Nanobody substitutions at a helical surface of a Thermocaproicibacter melissae DUF5082 family protein

The nanobody covered a helical surface of the target, a DUF5082 family protein from Thermocaproicibacter melissae, where exposed hydrophobic side chains lay among charged and polar ones. All structures were computed, and every binding effect is a prediction drawn from them, not a measurement.

Target sequence: MLLSWLYERIHEIEREIQRLKNQNQQYRQKIRQIEKIYDKMQSAKRSLIAQKNDLSSFSNESLPNWKGHLHTTEFVNPVQQWLVSSSYPQVIRQVDANMDALNDAKTDYENRILHNYGIIGDLAARINSLENEIENQLN

Starting nanobody: QVQLQESGGGLVQPGGSLRLSCAASGSNLNLSYMGWYRQAPGKQRELVAAILSSGNTIYADSVKGRFTISRDNAKNTVYLQMNSLKPEDTAVYYCTAYDDSDEDFYWGQGTQVTVSS

This is the structural model for those sequences.
């Protein structure tokens, strides 16, 4: 096998390794973007929980001149049943689902990175084999 | 400038267990990827398992369910717990790591694992 062919093979493998390294850097940039969005959603979730708790506390307060059946049936019960027990929890569950989807996307990029590092490792081993063949031919 | 030192290899009966360790040392280490390859006599070297610093893992099909990779990021150490060992697992096991600081792969000298009755 010609020495020039062996050197050309090594250069081809080196270019593929560099392409895979560049691709992994792009995947890392995507992961950083996902992490930023996740942090923003986590902050939004905390605010929603705080608003739900404030509304629950406010709706349970007694007003000195507004008590009895009308206050309970027209204010306390609807706020607790509709907003606190239904609407806020529904939005919070949707935020949780979106955060789970972001984690799934991050894991998919991490799997792609793992796959590429495996290929790079195999290619590096092939370079070592070709370099040994060159050394053998040169003496 | 990463040095990898494997330990934990040896002779074991079929069905037995071994735990391999690989500690990385050097300056300015940023090891995003650590893993294990193996090479049996007369065969090409193959990936066994790998792990990212995030904890995400990949396994060869031949070892799924029997081997578990883990790492301690603070110690820059990767572990391979090998259970239900078979004679086909006999090989030299090599630790590998990718250091993001110099963008290069490093290899250990290997540790022999022999599964024989």
């Amino acid at each position: 096998m010609l020495l020039s062919w062996l050197y050309e093979r090594i250069h081809e493998i080196e270019r593929e390794i560099q392409r895979l390294k560049n691709q992994n850097q792009q995947y890392r940039q995507k992961i950083r973007q996902i992490e930023k969005i996740y942090d923003k959603m986590q902050s939004a979730k905390r605010s929603l929980i705080a608003q739900k708790n404030d509304l629950s506390s406010f709706s349970n307060e007694s007003l000195p001149n507004w008590k009895g059946h009308l206050h309970t049936t027209e204010f306390v019960n609807p706020v607790q049943q509709w907003l606190v027990s239904s609407s806020y929890p529904q939005v919070i569950r949707q935020v949780d689902a979106n955060m789970d989807a972001l984690n799934d996307a991050k894991t998919d990029y991490e799997n792609r990175i793992l796959h590429n590092y495996g290929i790079i490792g195999d290619l590096a081993a092939r370079i070592n084999s070709l370099e040994n063949e060159i050394e053998n031919q040169l003496n | 400038q990463v040095q990898l030192q494997e330990s934990g290899g040896g002779l074991v009966q079929p069905g037995g267990s071994l735990r391999l360790s690989c500690a990385a040392s050097g300056s300015n280490l940023n090891l995003s990827y650590m893993g294990w390859y193996r090479q049996a006599p007369g065969k090409q070297r193959e990936l066994v398992a790998a792990i990212l610093s995030s904890g995400n893992t990949i396994y060869a099909d031949s070892v799924k369910g029997r081997f578990t990779i883990s790492r301690d990021n603070a110690k820059n150490t990767v572990y391979l717990q090998m259970n239900s060992l078979k004679p086909e697992d006999t090989a030299v096991y090599y630790c590998t790591a990718y250091d993001d600081s110099d963008e290069d792969f490093y290899w250990g000298q290997g540790t022999q694992v022999t599964v024989s009755s």

Numbering is sequential along each chain. Substitutions always refer to the nanobody, and each variant was compared with the parent sequence, the best design up to that point.

For I51L with S54R, both in CDR2, the prediction was weaker binding. I51 had only grazed target L114, while S54 had hydrogen-bonded to target E110. Arginine could in principle pair with that glutamate, but it is much longer than serine and may not have fitted. The variant could not be placed reliably on the target, leaving the cause uncertain, and was dropped.

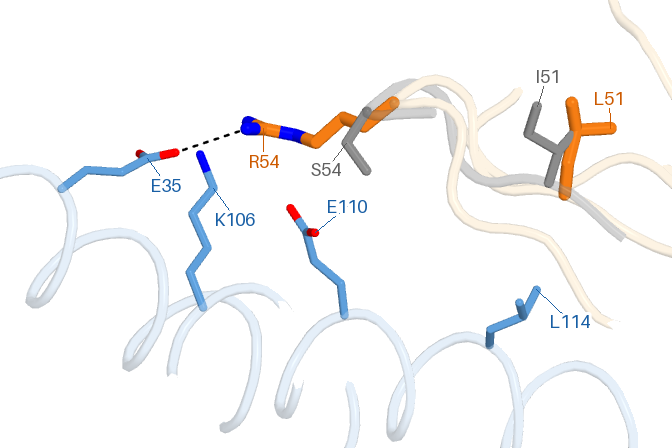
S54R and I51L near target E110 and L114, with old side chains gray, new ones orange and target residues blue, as in all close-ups. Only one of the repeated predictions is pictured each time, with dashes for its possible hydrogen bonds; only those that persist from model to model count as bonds in the text.

Against the parent sequence, the T57A and E103Q variant won on predicted affinity. Position 57 in CDR2 stayed marginally in touch with target L114, and position 103 in CDR3 kept its backbone hydrogen bond to target K21, a bond that needs no charged side chain. These unchanged contacts did not explain the gain. Both substitutions were carried forward.

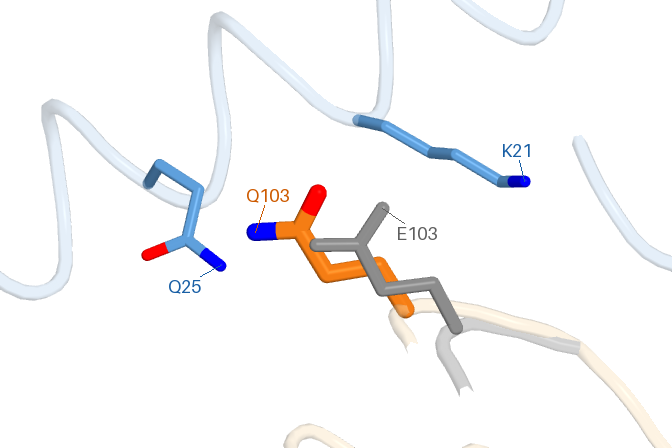
E103Q with target K21 and Q25.

The nanobody with Y98P and F105A in CDR3 was predicted to underperform the parent sequence by a wide margin. Y98 had rested against target K21 and Y117, and F105 against target Y117 and I120. No dependable binding geometry remained. Removing both rings probably uncovered this patch, and proline may also have distorted the loop. Neither change was kept.

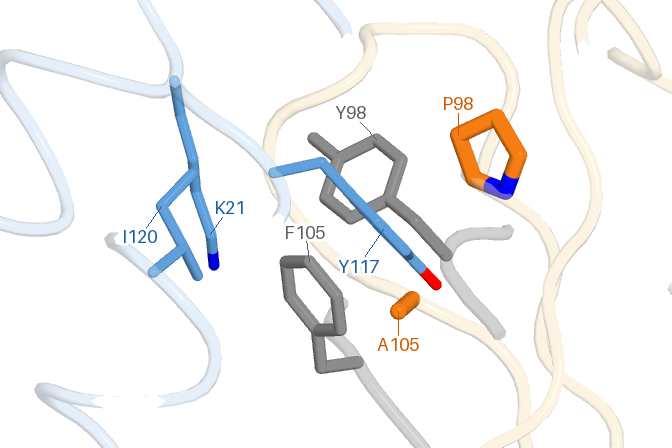
Y98P and F105A with target K21, Y117 and I120.

With N56R, A57T and Y98F, predicted binding persisted essentially unchanged. In CDR2, N56 had hydrogen-bonded to target E110 and N111. Arginine instead formed a salt bridge with E110 and a hydrogen bond to target T107, while threonine at 57 still only brushed target L114. F98 preserved the tyrosine's packing, and nanobody Q103 gained a hydrogen bond to target Q25. The new polar contacts brought no net benefit, and the parent sequence stood.

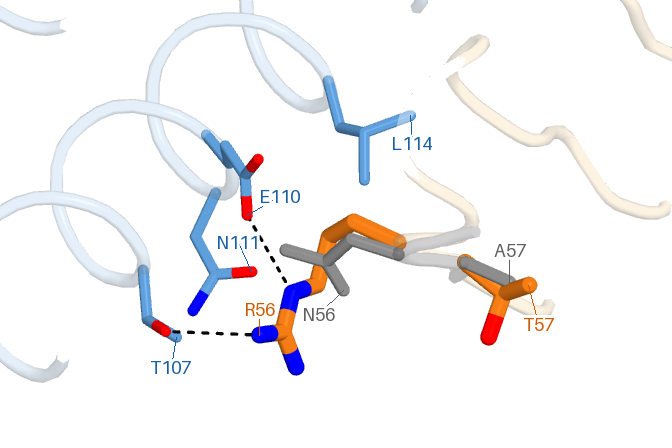
N56R and A57T with target T107, E110, N111 and L114.

The predicted outcome of N56V and I58A was no real change in binding. Valine gave up the asparagine's hydrogen bonds but leaned on target E110, and alanine at CDR2 position 58 still reached target L114. Elsewhere, nanobody S32 gained a hydrogen bond to target Y117, and F105 met target G121. Neither original side chain appeared essential, although the variant was not adopted.

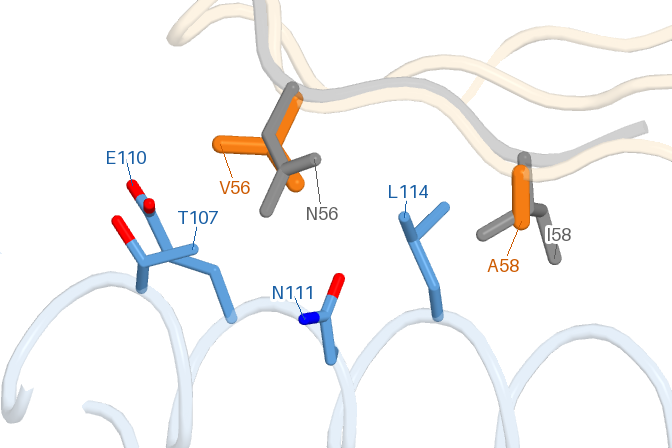
N56V and I58A with target T107, E110, N111 and L114.

For I58S alone, the model indicated better binding. Isoleucine had lain against target L114, whereas serine scarcely reached it, so the contacts did not account for the gain. One possibility is that a small polar residue suited this edge of the interface better than a bulky hydrophobic one. I58S entered the parent sequence.

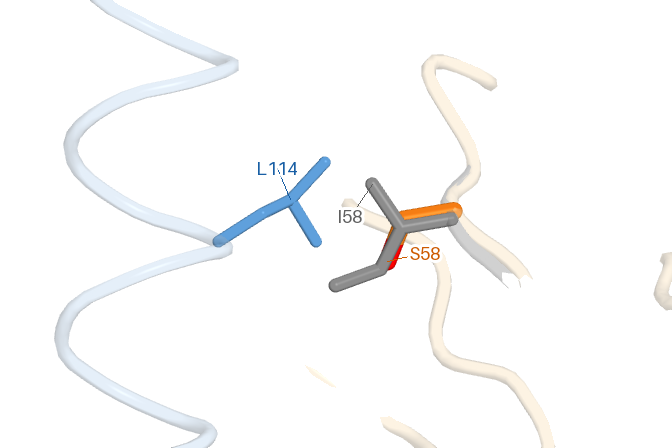
I58S with target L114.

The S32P, N56A and F105V variant beat the parent sequence on predicted affinity. In CDR1, proline lost the serine's hydrogen bond to target R28 and only skimmed R28 and Y117. A56 gave up hydrogen bonding to target E110 and N111 but remained against E110. V105 contacted target A124 in place of Y117 and I120. Proline may have stiffened its loop and valine may have fitted more compactly, but no single change could be credited. All three were carried forward.

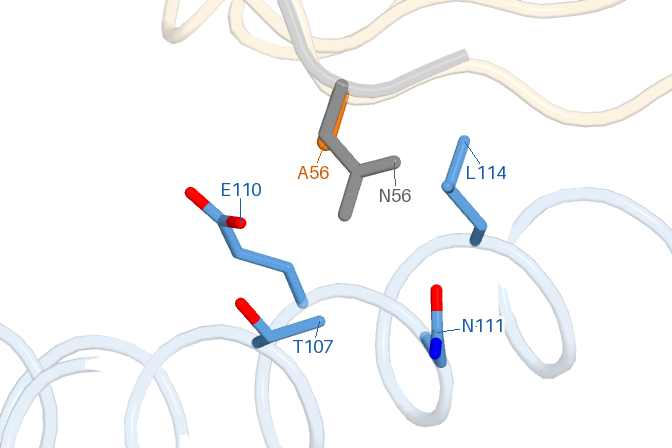
N56A with target T107, E110, N111 and L114.

The nanobody with S58L and Q103H was expected to fall far short of the parent sequence. Leucine restored close contact with target L114, and histidine retained both the backbone hydrogen bond and the packing at target K21. The contacts thus offered no explanation. The loss agreed with a preference for a small residue at 58, but histidine could also have been responsible. Both were rejected.

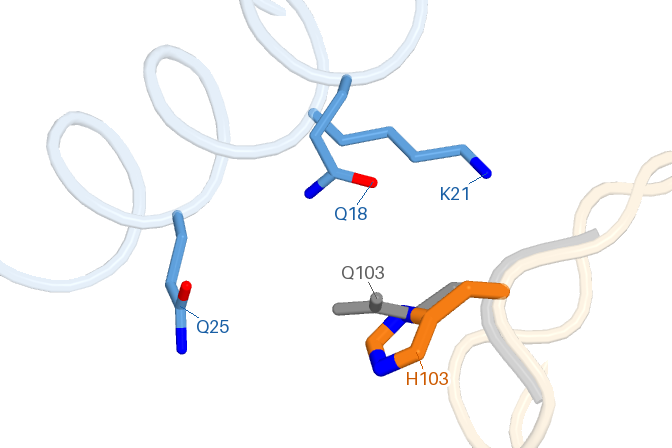
Q103H with target Q18, K21 and Q25.

With L52S, predicted binding deteriorated sharply. This CDR2 leucine had nestled among target E110, I113, L114 and Y117, and with serine the model no longer settled on a reliable complex. A short polar side chain presumably could not fill this largely hydrophobic site. Because the substitution was tested alone, it gave direct support for L52 as an anchor, and leucine was retained.

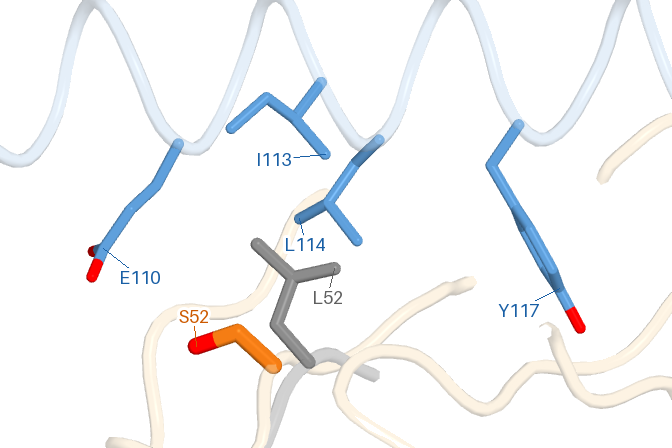
L52S with target E110, I113, L114 and Y117.

The outcome of P32S, S58I and V105F, all returns to starting residues, was a large predicted loss of binding. S32 hydrogen-bonded to target Y117, I58 pressed against target L114, and F105 left target A124 for Y117 and I120. Meanwhile, nanobody framework residue Y37 lost a hydrogen bond to target D122. The bulkier side chains may have shifted how the nanobody sat, though their effects were not separated. The parent sequence was kept.

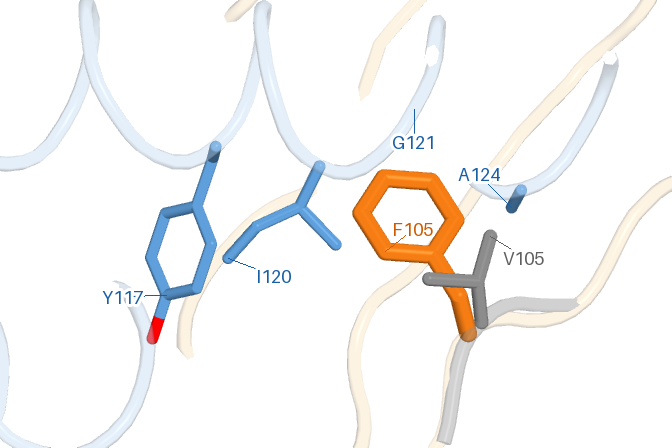
V105F with target Y117, I120, G121 and A124.

For P32L, Y33E and D100V, the prediction was much weaker binding. L32 made no stable target contact. In CDR1, Y33 had covered target L114 and Y117; glutamate kept Y117 and formed a salt bridge with target R28, but lost L114, which nanobody S58 now contacted. In CDR3, valine reduced the salt bridge between D100 and R28 to simple packing. The relocated charge pair apparently did not offset the other changes, and the variant was discarded.

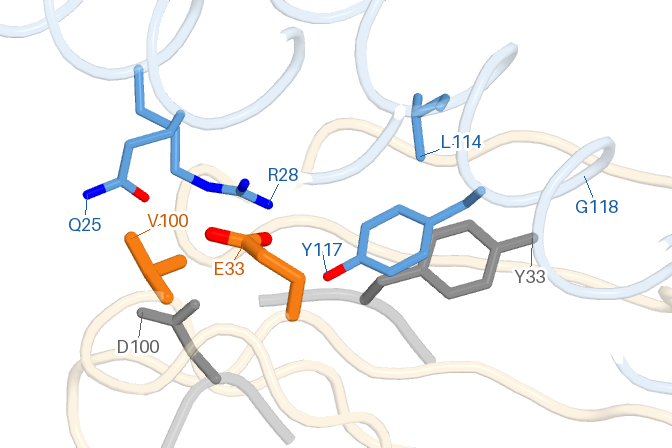
Y33E and D100V with target Q25, R28, L114, Y117 and G118.

The A56V and Y98F variant roughly tied with the parent sequence on predicted affinity. Valine lay against target E110 as alanine had, and phenylalanine kept the contacts with target K21 and Y117. Nanobody P32 and S58 drew closer to target Y117 and L114, respectively. This second tie involving Y98F suggested that the ring mattered more than its hydroxyl. The parent sequence remained in place.

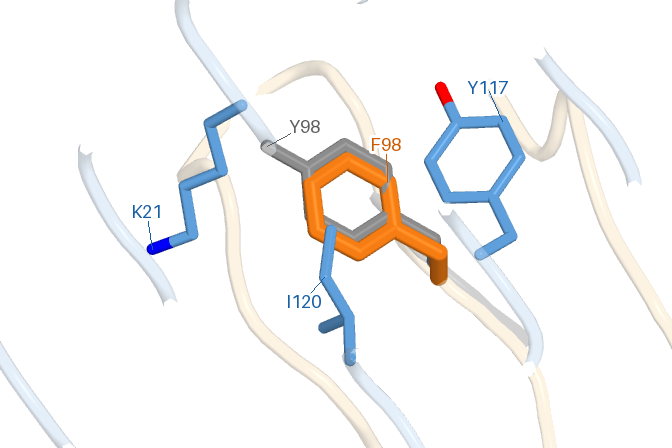
Y98F with target K21, Y117 and I120.

The nanobody with Y33R and Y98T was predicted to bind far less well than the parent sequence. Both tyrosines had bordered target Y117, with Y33 also meeting target L114 and Y98 target K21. The variant had no trustworthy placement. A flexible, charged arginine and a short threonine were probably poor replacements for broad aromatic surfaces, and neither was kept.

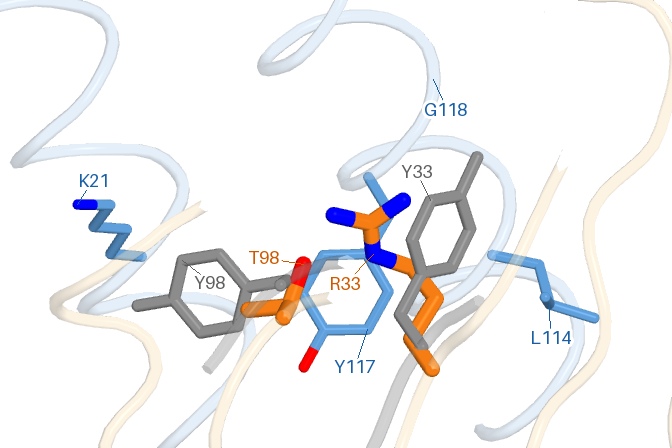
Y33R and Y98T with target K21, L114, Y117 and G118.

With Y33N and S54A, modeled binding fell steeply. Asparagine lacked the ring that had covered target L114 and Y117, and alanine lacked the hydroxyl suited to bonding with target E110. The position of the nanobody became uncertain, and either loss could have been the cause. The variant was set aside.

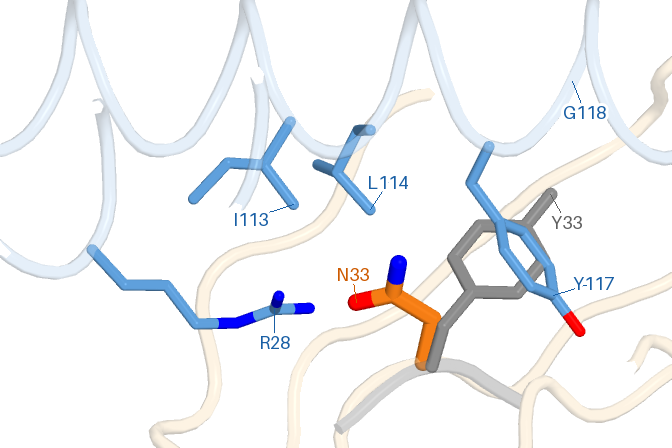
Y33N with target R28, I113, L114, Y117 and G118.

The outcome of Y33H, L52S and S54F was a large predicted loss of binding, without a well-defined complex. The original residues had together engaged target E110, I113, L114 and Y117. Histidine offered a smaller, more polar ring, and phenylalanine could not hydrogen-bond to E110. Since L52S had been severely damaging alone, the result said little about the other two changes. None was adopted.

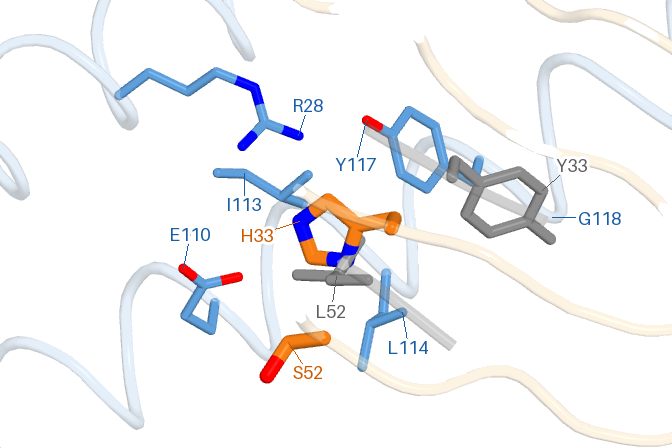
Y33H and L52S with target R28, E110, I113, L114, Y117 and G118.

The best design overall carried S32P, N56A, T57A, I58S, E103Q and F105V. It was predicted to bind far better than the starting nanobody, with a confidently modeled interface.

Final nanobody: QVQLQESGGGLVQPGGSLRLSCAASGSNLNLPYMGWYRQAPGKQRELVAAILSSGAASYADSVKGRFTISRDNAKNTVYLQMNSLKPEDTAVYYCTAYDDSDQDVYWGQGTQVTVSS

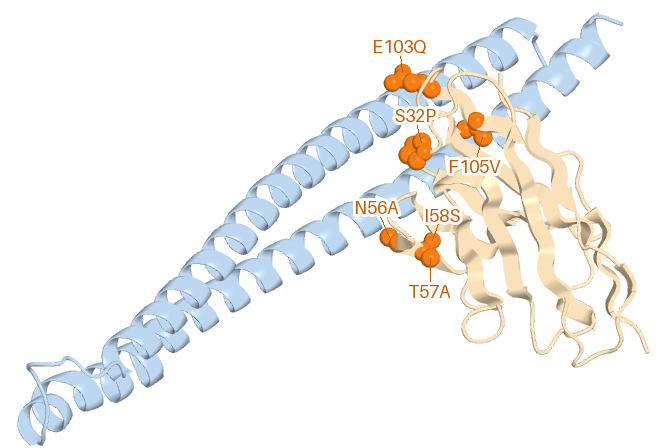
The final complex, with the target pale blue, the nanobody pale orange and side chains that differ from the start as orange spheres.

Overall, the predictions favored hydrophobic coverage of target I113, L114 and Y117, supplied by leucine at nanobody position 52, tyrosine at 33 and an aromatic ring at 98. Around this core, nanobody S54 hydrogen-bonded to target E110, D100 paired with target R28, Y37 bonded to target D122 and the G118 backbone, and the backbone of Q103 engaged target K21. Of these residues, only L52 was replaced alone, so the case for the others was less direct.

At the margins, the predictions favored serine at 58 and, as a group, proline at 32, alanine at 56 and valine at 105, with position 56 tolerating varied side chains. They argued against a small polar residue at 52, removal of the rings at 33 or 98, replacement of S54 and bulky hydrophobic residues at 58. Additional salt bridges or hydrogen bonds did not reliably improve predicted binding.